# Nanobody substitutions at a helix and loop site on a viral deoxyribosyltransferase

A proline in a surface loop marks the site studied here on the target, the nucleoside deoxyribosyltransferase of Mycobacterium virus Wildcat. It sits between an aspartate and a histidine, just beyond a helix that mixes acidic and nonpolar side chains. The binder is a nanobody (VHH). All structures and changes in binding are computed, not measured.

Target sequence: MVVYMKTYIAGPMSGIPEYNHPAFNAMAKRLRDVGIDVLNPAEIDAADPHDMPVQPWEFYLRRDLELVAREVDRMVMLPGWRESKGARLEHHVGKALKMEIVYPSRFEEWFEEQQKKAYQYA

Starting nanobody sequence: QVKLEESGGGSVQTGGSLRLTCAASGRITHSLLIGWFRQAPGKEREFVSGIIWSGITLGYADSVKGRFTISRDNAKNTVDLQMNSLKPEDTAIYYCAAASLGVRRNDPEKYKYWGQGTQVTVSS

Here is the predicted structure of the unmutated complex.
Amino acid sequence: MVVYMKTYIAGPMSGIPEYNHPAFNAMAKRLRDVGIDVLNPAEIDAADPHDMPVQPWEFYLRRDLELVAREVDRMVMLPGWRESKGARLEHHVGKALKMEIVYPSRFEEWFEEQQKKAYQYA
Amino acid sequence: QVKLEESGGGSVQTGGSLRLTCAASGRITHSLLIGWFRQAPGKEREFVSGIIWSGITLGYADSVKGRFTISRDNAKNTVDLQMNSLKPEDTAIYYCAAASLGVRRNDPEKYKYWGQGTQVTVSS
């Protein structure tokens, strides 16, 4: 039985222009380019309708923590995650659930490894 | 790339129930957005409900809240819409549609893949 890793992107949003969506979306593209299916909270946020009221921070945190706890096997941490309360909470859950966690210091090596795997399965 | 087929439409009396099924095949990812839309004669398509393939529901139109439930059936590779307490105003052609996550869930122009539609008719 083949088990596909469900990958989630965690990182800072508040206090950054565009809620840092460009960084989230760039990482999602990078992951998809090497064949990794990814759940990207910036894309979930973008699904909201134009007229949806801005929700309190806890609304988004509840949504994202539920997703992380139920659906995610691997977490990719964006630069600056240590300064984000939300990303630190998600990281704590990921550590407790023994997820594979990919840190910014390992991106180049890790993506190289994933590129090789993608060729093997293409 | 993604192929969608609706089923389960038909005629029912007011107060009745129907279950629509959207079968998806092709390139399916966990972040695929599936939306149900409906179009009554002479009206524009309107959003009914949405779900991410991973199973996170993305809400309901106000006119159907409490009566319709969207869900994912992992074993059958379907997205289902359970429609209870049906009213004549629910009469429409119902479409399932798919988009990459990141588009607004209620904007039909952003959905790239559409099913053929299934007629739902609710009589008085």

Residues are numbered sequentially along each chain, not by an antibody scheme. In the starting complex, the nanobody's CDR1 loop meets target K6, D37 and L39, and CDR2 lies against target L39, I44 and L67. CDR3 follows the target from E43 in the helix to P49 and H50 in the loop. Each design makes a substitution in the parent sequence, meaning the best nanobody up to that point.

## The base of CDR3

The first design, K112D, reverses the charge of a lysine late in CDR3 that has no persistent contact with the target. Its predicted effect is to strengthen the interaction. The aspartate makes no lasting contact either, so contacts do not explain the gain, although longer-range electrostatics or an effect on loop shape could contribute. K112D enters the parent sequence.

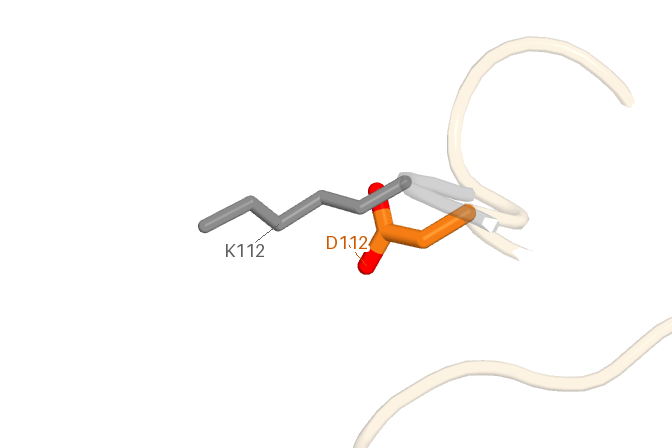
K112D is shown with the old side chain in gray and the new one in orange; target residues are blue in close-ups, but none is near enough to appear here. Only one of the repeated predictions is pictured each time, with dashes for its possible hydrogen bonds; the discussion ignores those that don't recur across predictions.

## CDR2 and CDR3 around target I44

I56L exchanges a CDR2 isoleucine, which rests on target L67, for its isomer. For predicted binding, the substitution is beneficial. The leucine lies against target I44 and R63 instead, both in helices. Moving the branch point one carbon outward may let an equally hydrophobic side chain fit better between them. I56L is carried forward with K112D.

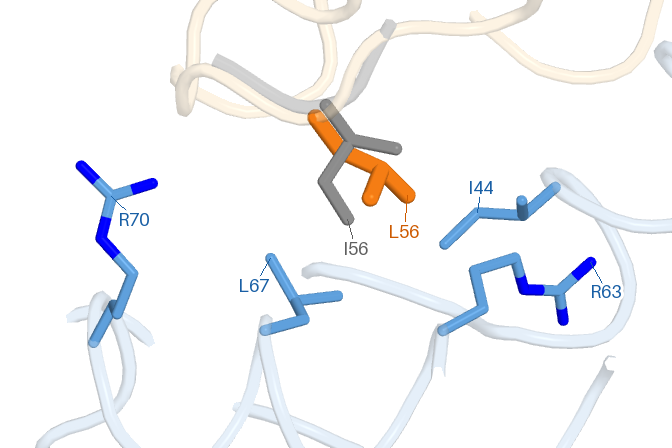
I56L is shown with target I44, R63, L67 and R70.

L58M puts methionine in place of a CDR2 leucine that only grazes target I44 and A47. The variant is predicted to bind far worse than the parent sequence. It has no reliable placement on the target, so its contacts cannot be read. The branched leucine may support nearby binder residues in a way that the more flexible methionine cannot.

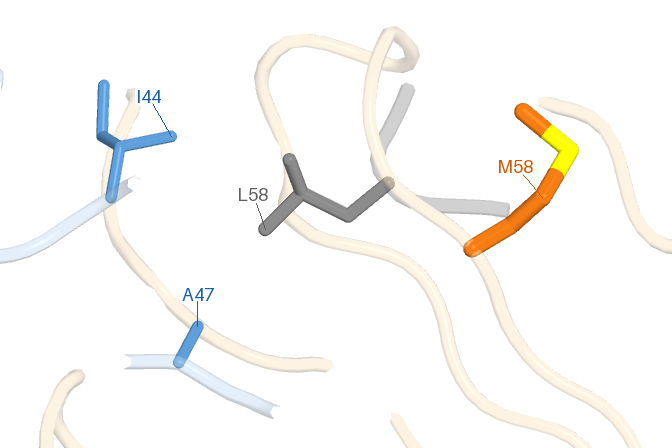
L58M is shown with target I44 and A47.

L101H introduces a polar ring in CDR3, where the leucine sits against target E43 and I44. Following this substitution, the target is expected to be bound far less well than by the parent sequence. No dependable bound arrangement emerges. Leucine can cover both the target isoleucine and the hydrocarbon stem of the glutamate, a surface that histidine probably matches poorly.

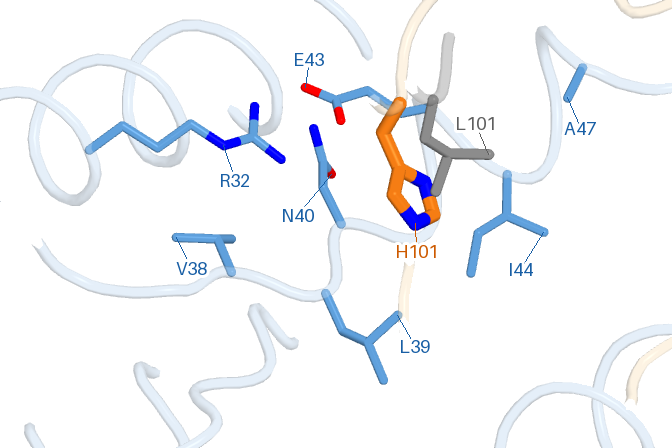
L101H is shown with nearby target residues, including L39, N40, E43, I44 and A47.

I52F enlarges a CDR2 isoleucine that also touches target I44. The main finding is a sharp weakening of the predicted interaction. The variant's position on the target is uncertain. Binder I52, L56 and L101 all converge on the same target side chain, which may leave too little room for a rigid aromatic ring.

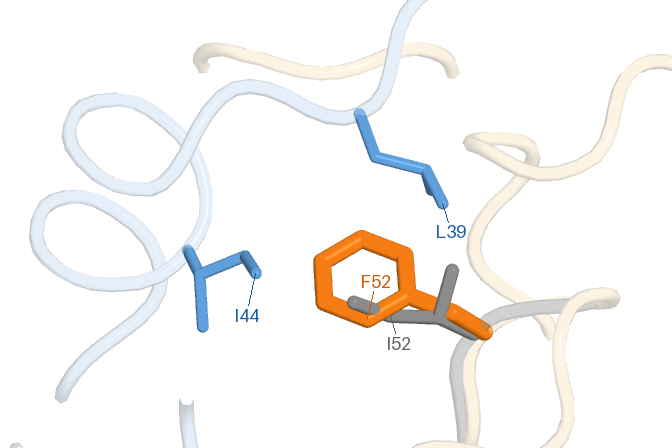
The I52F variant is laid onto the parent's pose, beside target L39 and I44.

L101I keeps the size and hydrophobicity of the CDR3 leucine that meets target E43 and I44, but moves its branch next to the backbone. For modelled binding, this is very harmful. The isoleucine still reaches both target residues, while farther along the loop binder R105 no longer rests against target A47. The altered branching may displace CDR3, which suggests that hydrophobicity alone is insufficient here.

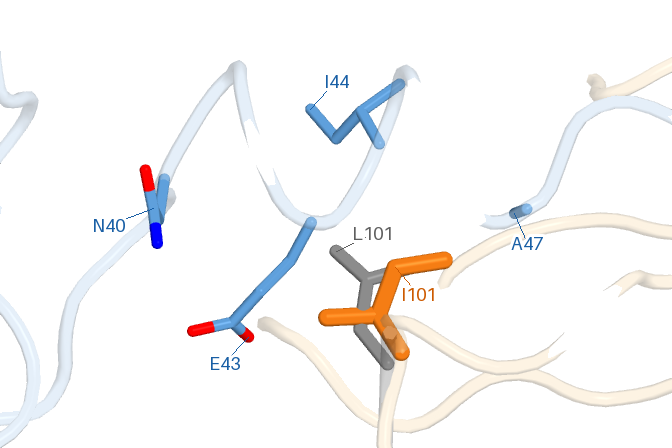
L101I is shown with target N40, E43, I44 and A47.

L101N replaces the same leucine, over target E43 and I44, with an amide of similar outline. This variant is predicted to bind much more weakly, and it adopts no well-defined position on the target. Asparagine branches at the same carbon as leucine, so the likely cost is that of placing a polar group against a nonpolar surface. The parent sequence keeps L101.

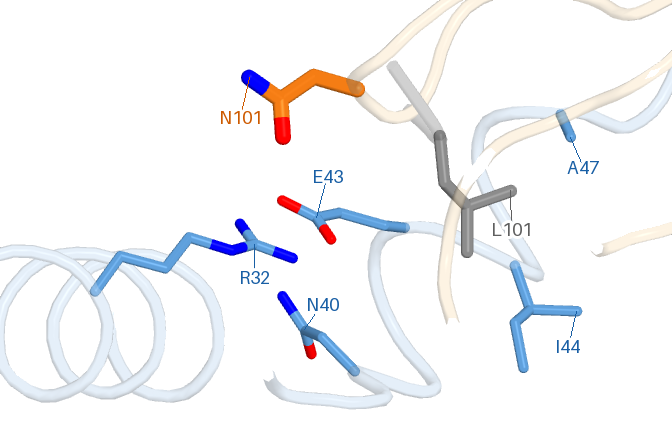
The L101N variant is laid onto the parent's pose, with target R32, N40, E43, I44 and A47.

## CDR3 and CDR1 along the target's loops

R104Y replaces a CDR3 arginine that, in the parent complex, hydrogen-bonds to the backbone of target D48 and leans on target H50. With tyrosine in its place, binding is expected to be far poorer. The complex is too uncertain for new contacts to be assigned. Tyrosine probably cannot reproduce the flexible reach of arginine toward the backbone, and it also removes a positive charge beside an acidic stretch.

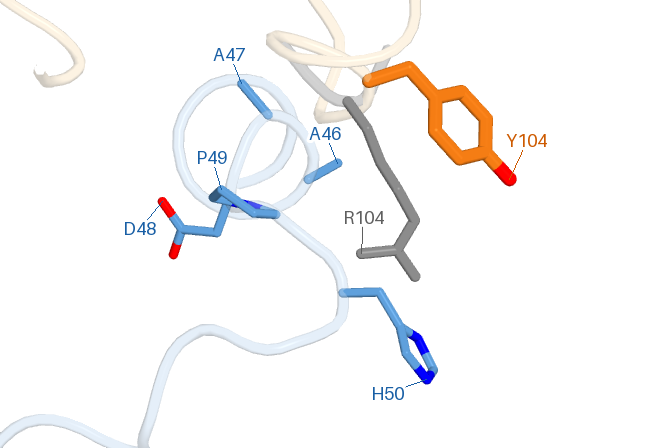
The R104Y variant is laid onto the parent's pose, alongside target A46, A47, D48, P49 and H50.

V103I adds one carbon to a CDR3 valine in marginal contact with target A46 and A47. The substitution leaves the predicted interaction essentially unchanged. Isoleucine skims the same alanines, suggesting that the added carbon neither clashes nor buries useful surface. The parent sequence retains valine.

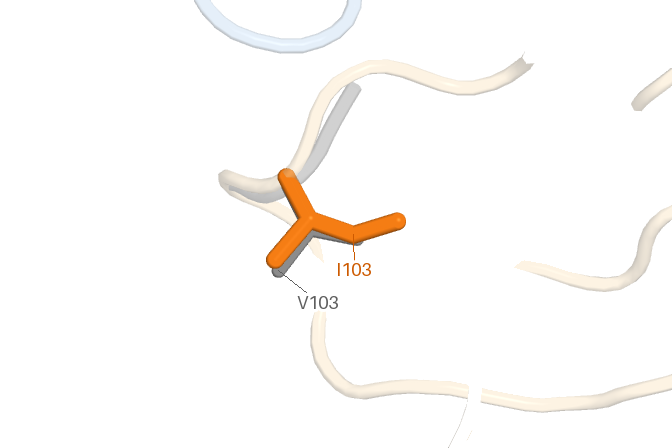
V103I is shown with no target residue near enough to be drawn.

S31G removes the side chain of a CDR1 serine that lightly touches target R32, D37, V38 and L39. For computed binding, the change is harmful. Glycine keeps only faint contact with target D37 and L39. Loss of the hydroxyl near target R32, or greater freedom in the CDR1 backbone, could account for the decline.

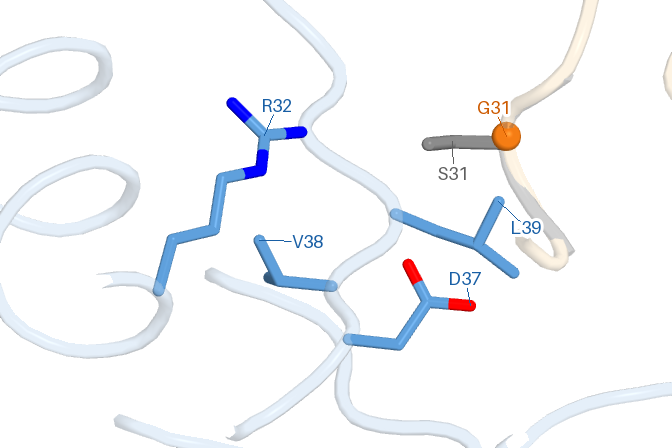
S31G is shown with target R32, D37, V38 and L39.

N106P places proline at a CDR3 position where asparagine lies against target P49. The variant is predicted to bind far worse, and no trustworthy bound geometry is found. Proline restricts the backbone and lacks both the backbone NH and the side-chain amide of asparagine. Any of these differences could disturb the loop shape that meets the target.

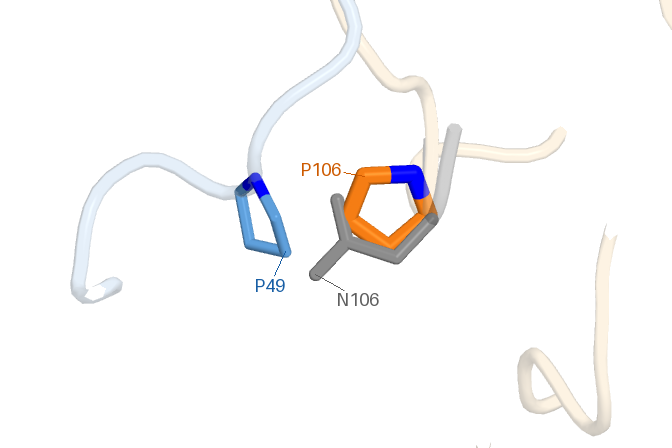
The N106P variant is laid onto the parent's pose, next to target P49.

## CDR2 at target L39

S54A removes the hydroxyl from a CDR2 serine that contacts target L39. Following this substitution, the target is expected to be bound better than by the parent sequence. Alanine keeps the same partner. A plain methyl group plausibly suits the target leucine better, because a hydroxyl is costly to withdraw from water unless it finds another hydrogen bond. S54A joins K112D and I56L in the parent sequence.

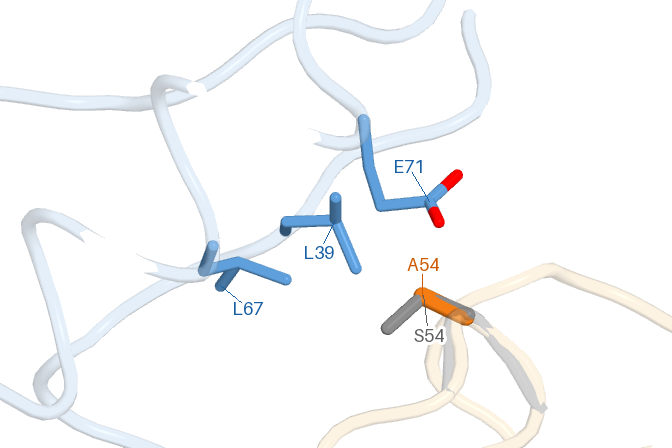
S54A is shown with target L39, L67 and E71.

## CDR3 where the target's helix meets its loop

R105V shortens and neutralizes a CDR3 arginine. That residue forms a salt bridge with target D48, rests on target A47 and P49, and makes a backbone-to-backbone hydrogen bond with the same alanine. The notable result is that predicted binding stays about the same. Valine gives up the salt bridge and the packing against target A47, but keeps the backbone bond and the contact with target P49. These retained interactions may matter more than the charge pair. Arginine remains in the parent sequence.

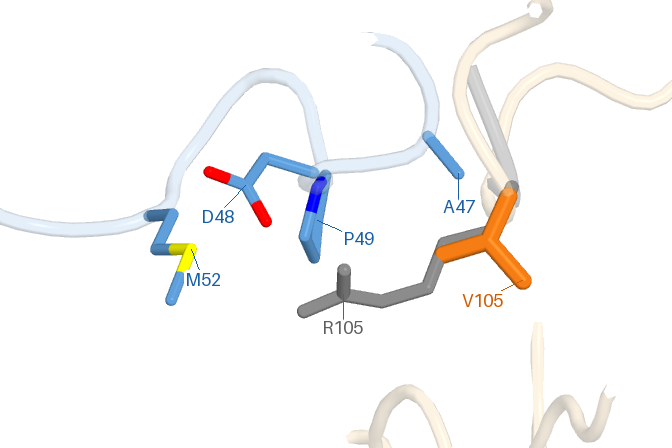
R105V is shown with target A47, D48, P49 and M52.

G102D adds an acidic side chain to a CDR3 glycine that just brushes target E43 and A46. For predicted binding, this is strongly detrimental. The aspartate presses against target E43, while binder R104 loses both its hydrogen bond to the backbone of target D48 and its contact with target H50. A hydrogen bond from binder S31 to target R32, present in the current parent complex, also disappears. The added side chain may shift the nanobody on the site, with repulsion between carboxylates as a possible further cost.

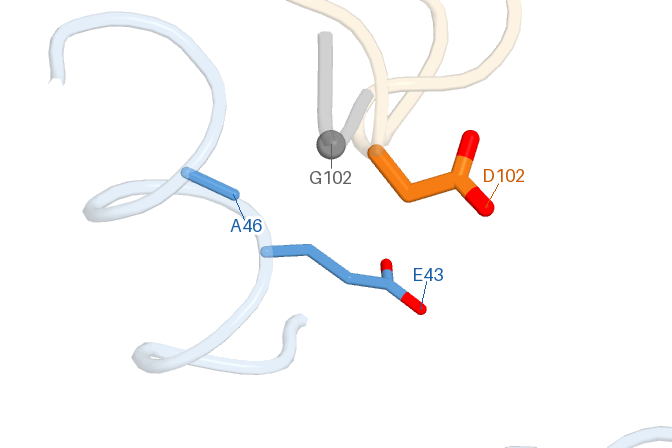
G102D is shown with target E43 and A46.

L101T puts a smaller, partly polar residue in place of the leucine that covers target E43 and I44. The variant is computed to bind far more weakly. Threonine keeps the contact with target E43 but loses that with target I44. Together with the histidine, isoleucine and asparagine designs, this suggests that the position depends on leucine's reach, shape and nonpolar character at once.

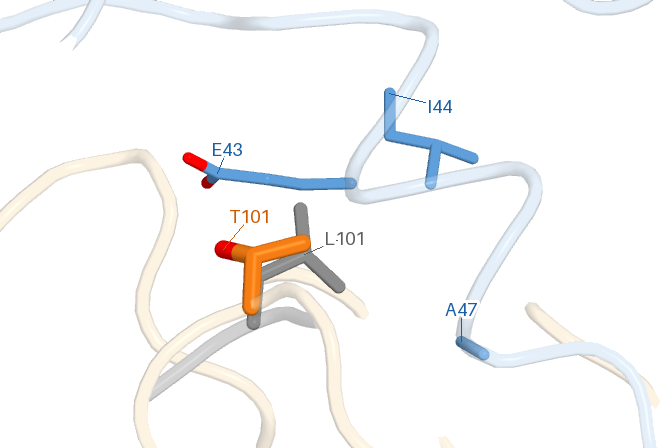
L101T is shown with target E43, I44 and A47.

N106G strips away the asparagine side chain that meets target P49. After this change, binding is expected to fall far below that of the parent sequence. Glycine has no stable target contact, and the hydrogen bonds from binder S31 to target R32 and from binder R104 to the backbone of target D48 are lost. Since rigid proline and flexible glycine both fare poorly, the asparagine side chain itself probably helps seat the loop.

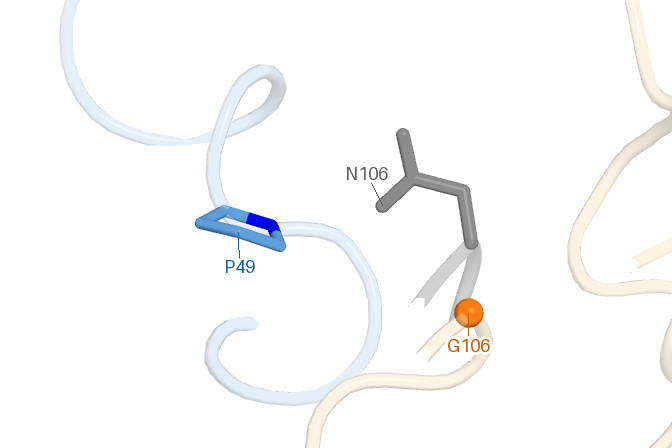
N106G is shown with target P49.

G102S gives the glycine bordering target E43 and A46 a small, uncharged side chain. Its effect is to weaken the predicted interaction greatly. Serine gains no lasting target contact, and binder R104 again loses its bond to the backbone of target D48. Charge repulsion is therefore unlikely to be the whole explanation for the aspartate result.

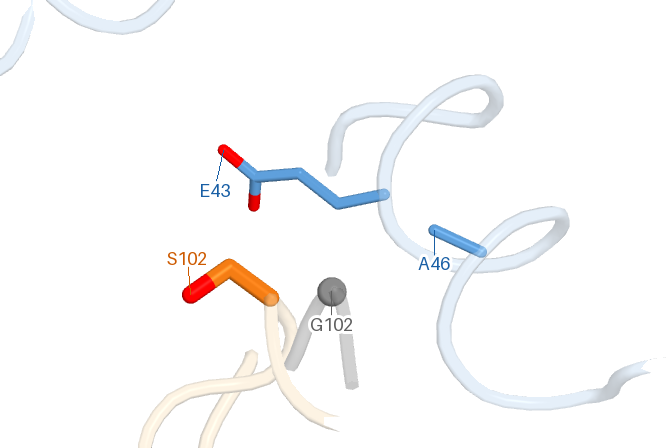
G102S is shown with target E43 and A46.

G102K places a long, positively charged side chain on the same glycine, near target E43 and A46. For modelled binding, the substitution is highly damaging, and it is not retained. Lysine contacts target E43 but also brings its charge close to the positive target R32. With acidic, neutral and basic replacements all disfavored, the simplest inference is that the loop needs the small size or backbone freedom of glycine.

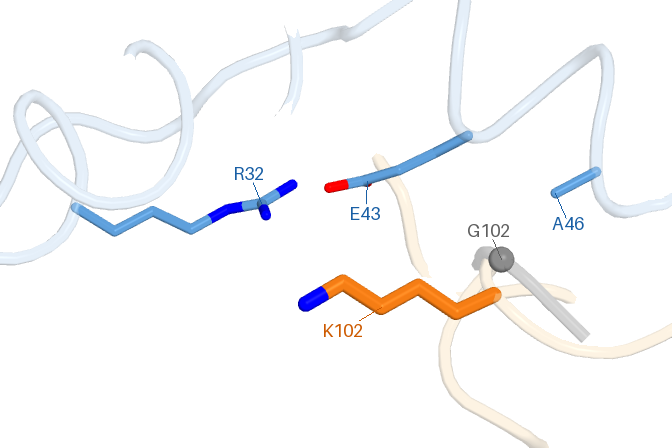
G102K is shown with target R32, E43 and A46.

## The whole interface

The best design combines S54A, I56L and K112D. It is predicted to bind far better than the starting nanobody, and its interface is modelled with confidence.

Final nanobody sequence: QVKLEESGGGSVQTGGSLRLTCAASGRITHSLLIGWFRQAPGKEREFVSGIIWAGLTLGYADSVKGRFTISRDNAKNTVDLQMNSLKPEDTAIYYCAAASLGVRRNDPEKYDYWGQGTQVTVSS

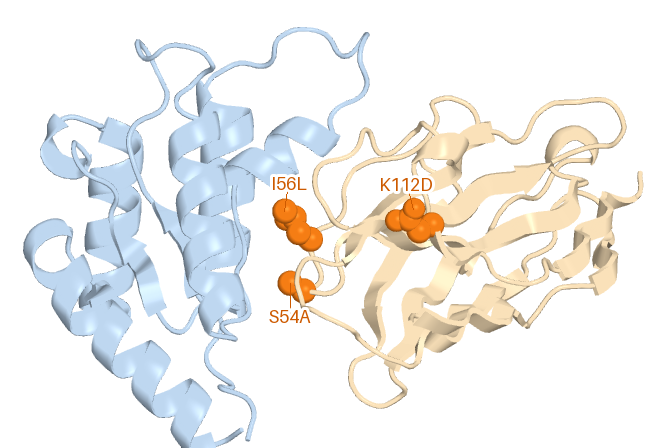
The final complex is shown with the target in pale blue, the nanobody in pale orange and the side chains that differ from the start as orange spheres.

The predictions favor closely fitted aliphatic side chains over the target's nonpolar patch. These are binder A54 against target L39, binder L56 against target I44 and R63, and binder L101 against target E43 and I44. Shape matters, since leucine is preferred to isoleucine at both binder positions 56 and 101. Binder I52 and L58 are also worth keeping, although neither is among the main contacts of the final complex.

Polar contacts flank this patch. In CDR1, H30 hydrogen-bonds to target D37 and touches target K6, though its importance is untested, and binder S31 bonds to target R32. In CDR3, the predictions favor arginine at 104 to reach the backbone of target D48, asparagine at 106 against target P49, and glycine at 102. Binder position 105 accepts arginine or valine, both of which keep the backbone bond to target A47, and binder position 103 accepts valine or isoleucine. Aspartate is preferred to lysine at binder position 112, for reasons the contacts do not reveal.

On the nanobody, the predictions argue against polar or beta-branched residues at 101, a side chain at 102, aromatic replacements at 52 and 104, methionine at 58, glycine at 31, and glycine or proline at 106. Overall, they favor small refinements of nonpolar fit in CDR2 while CDR3 keeps its shape along the target's helix and loop.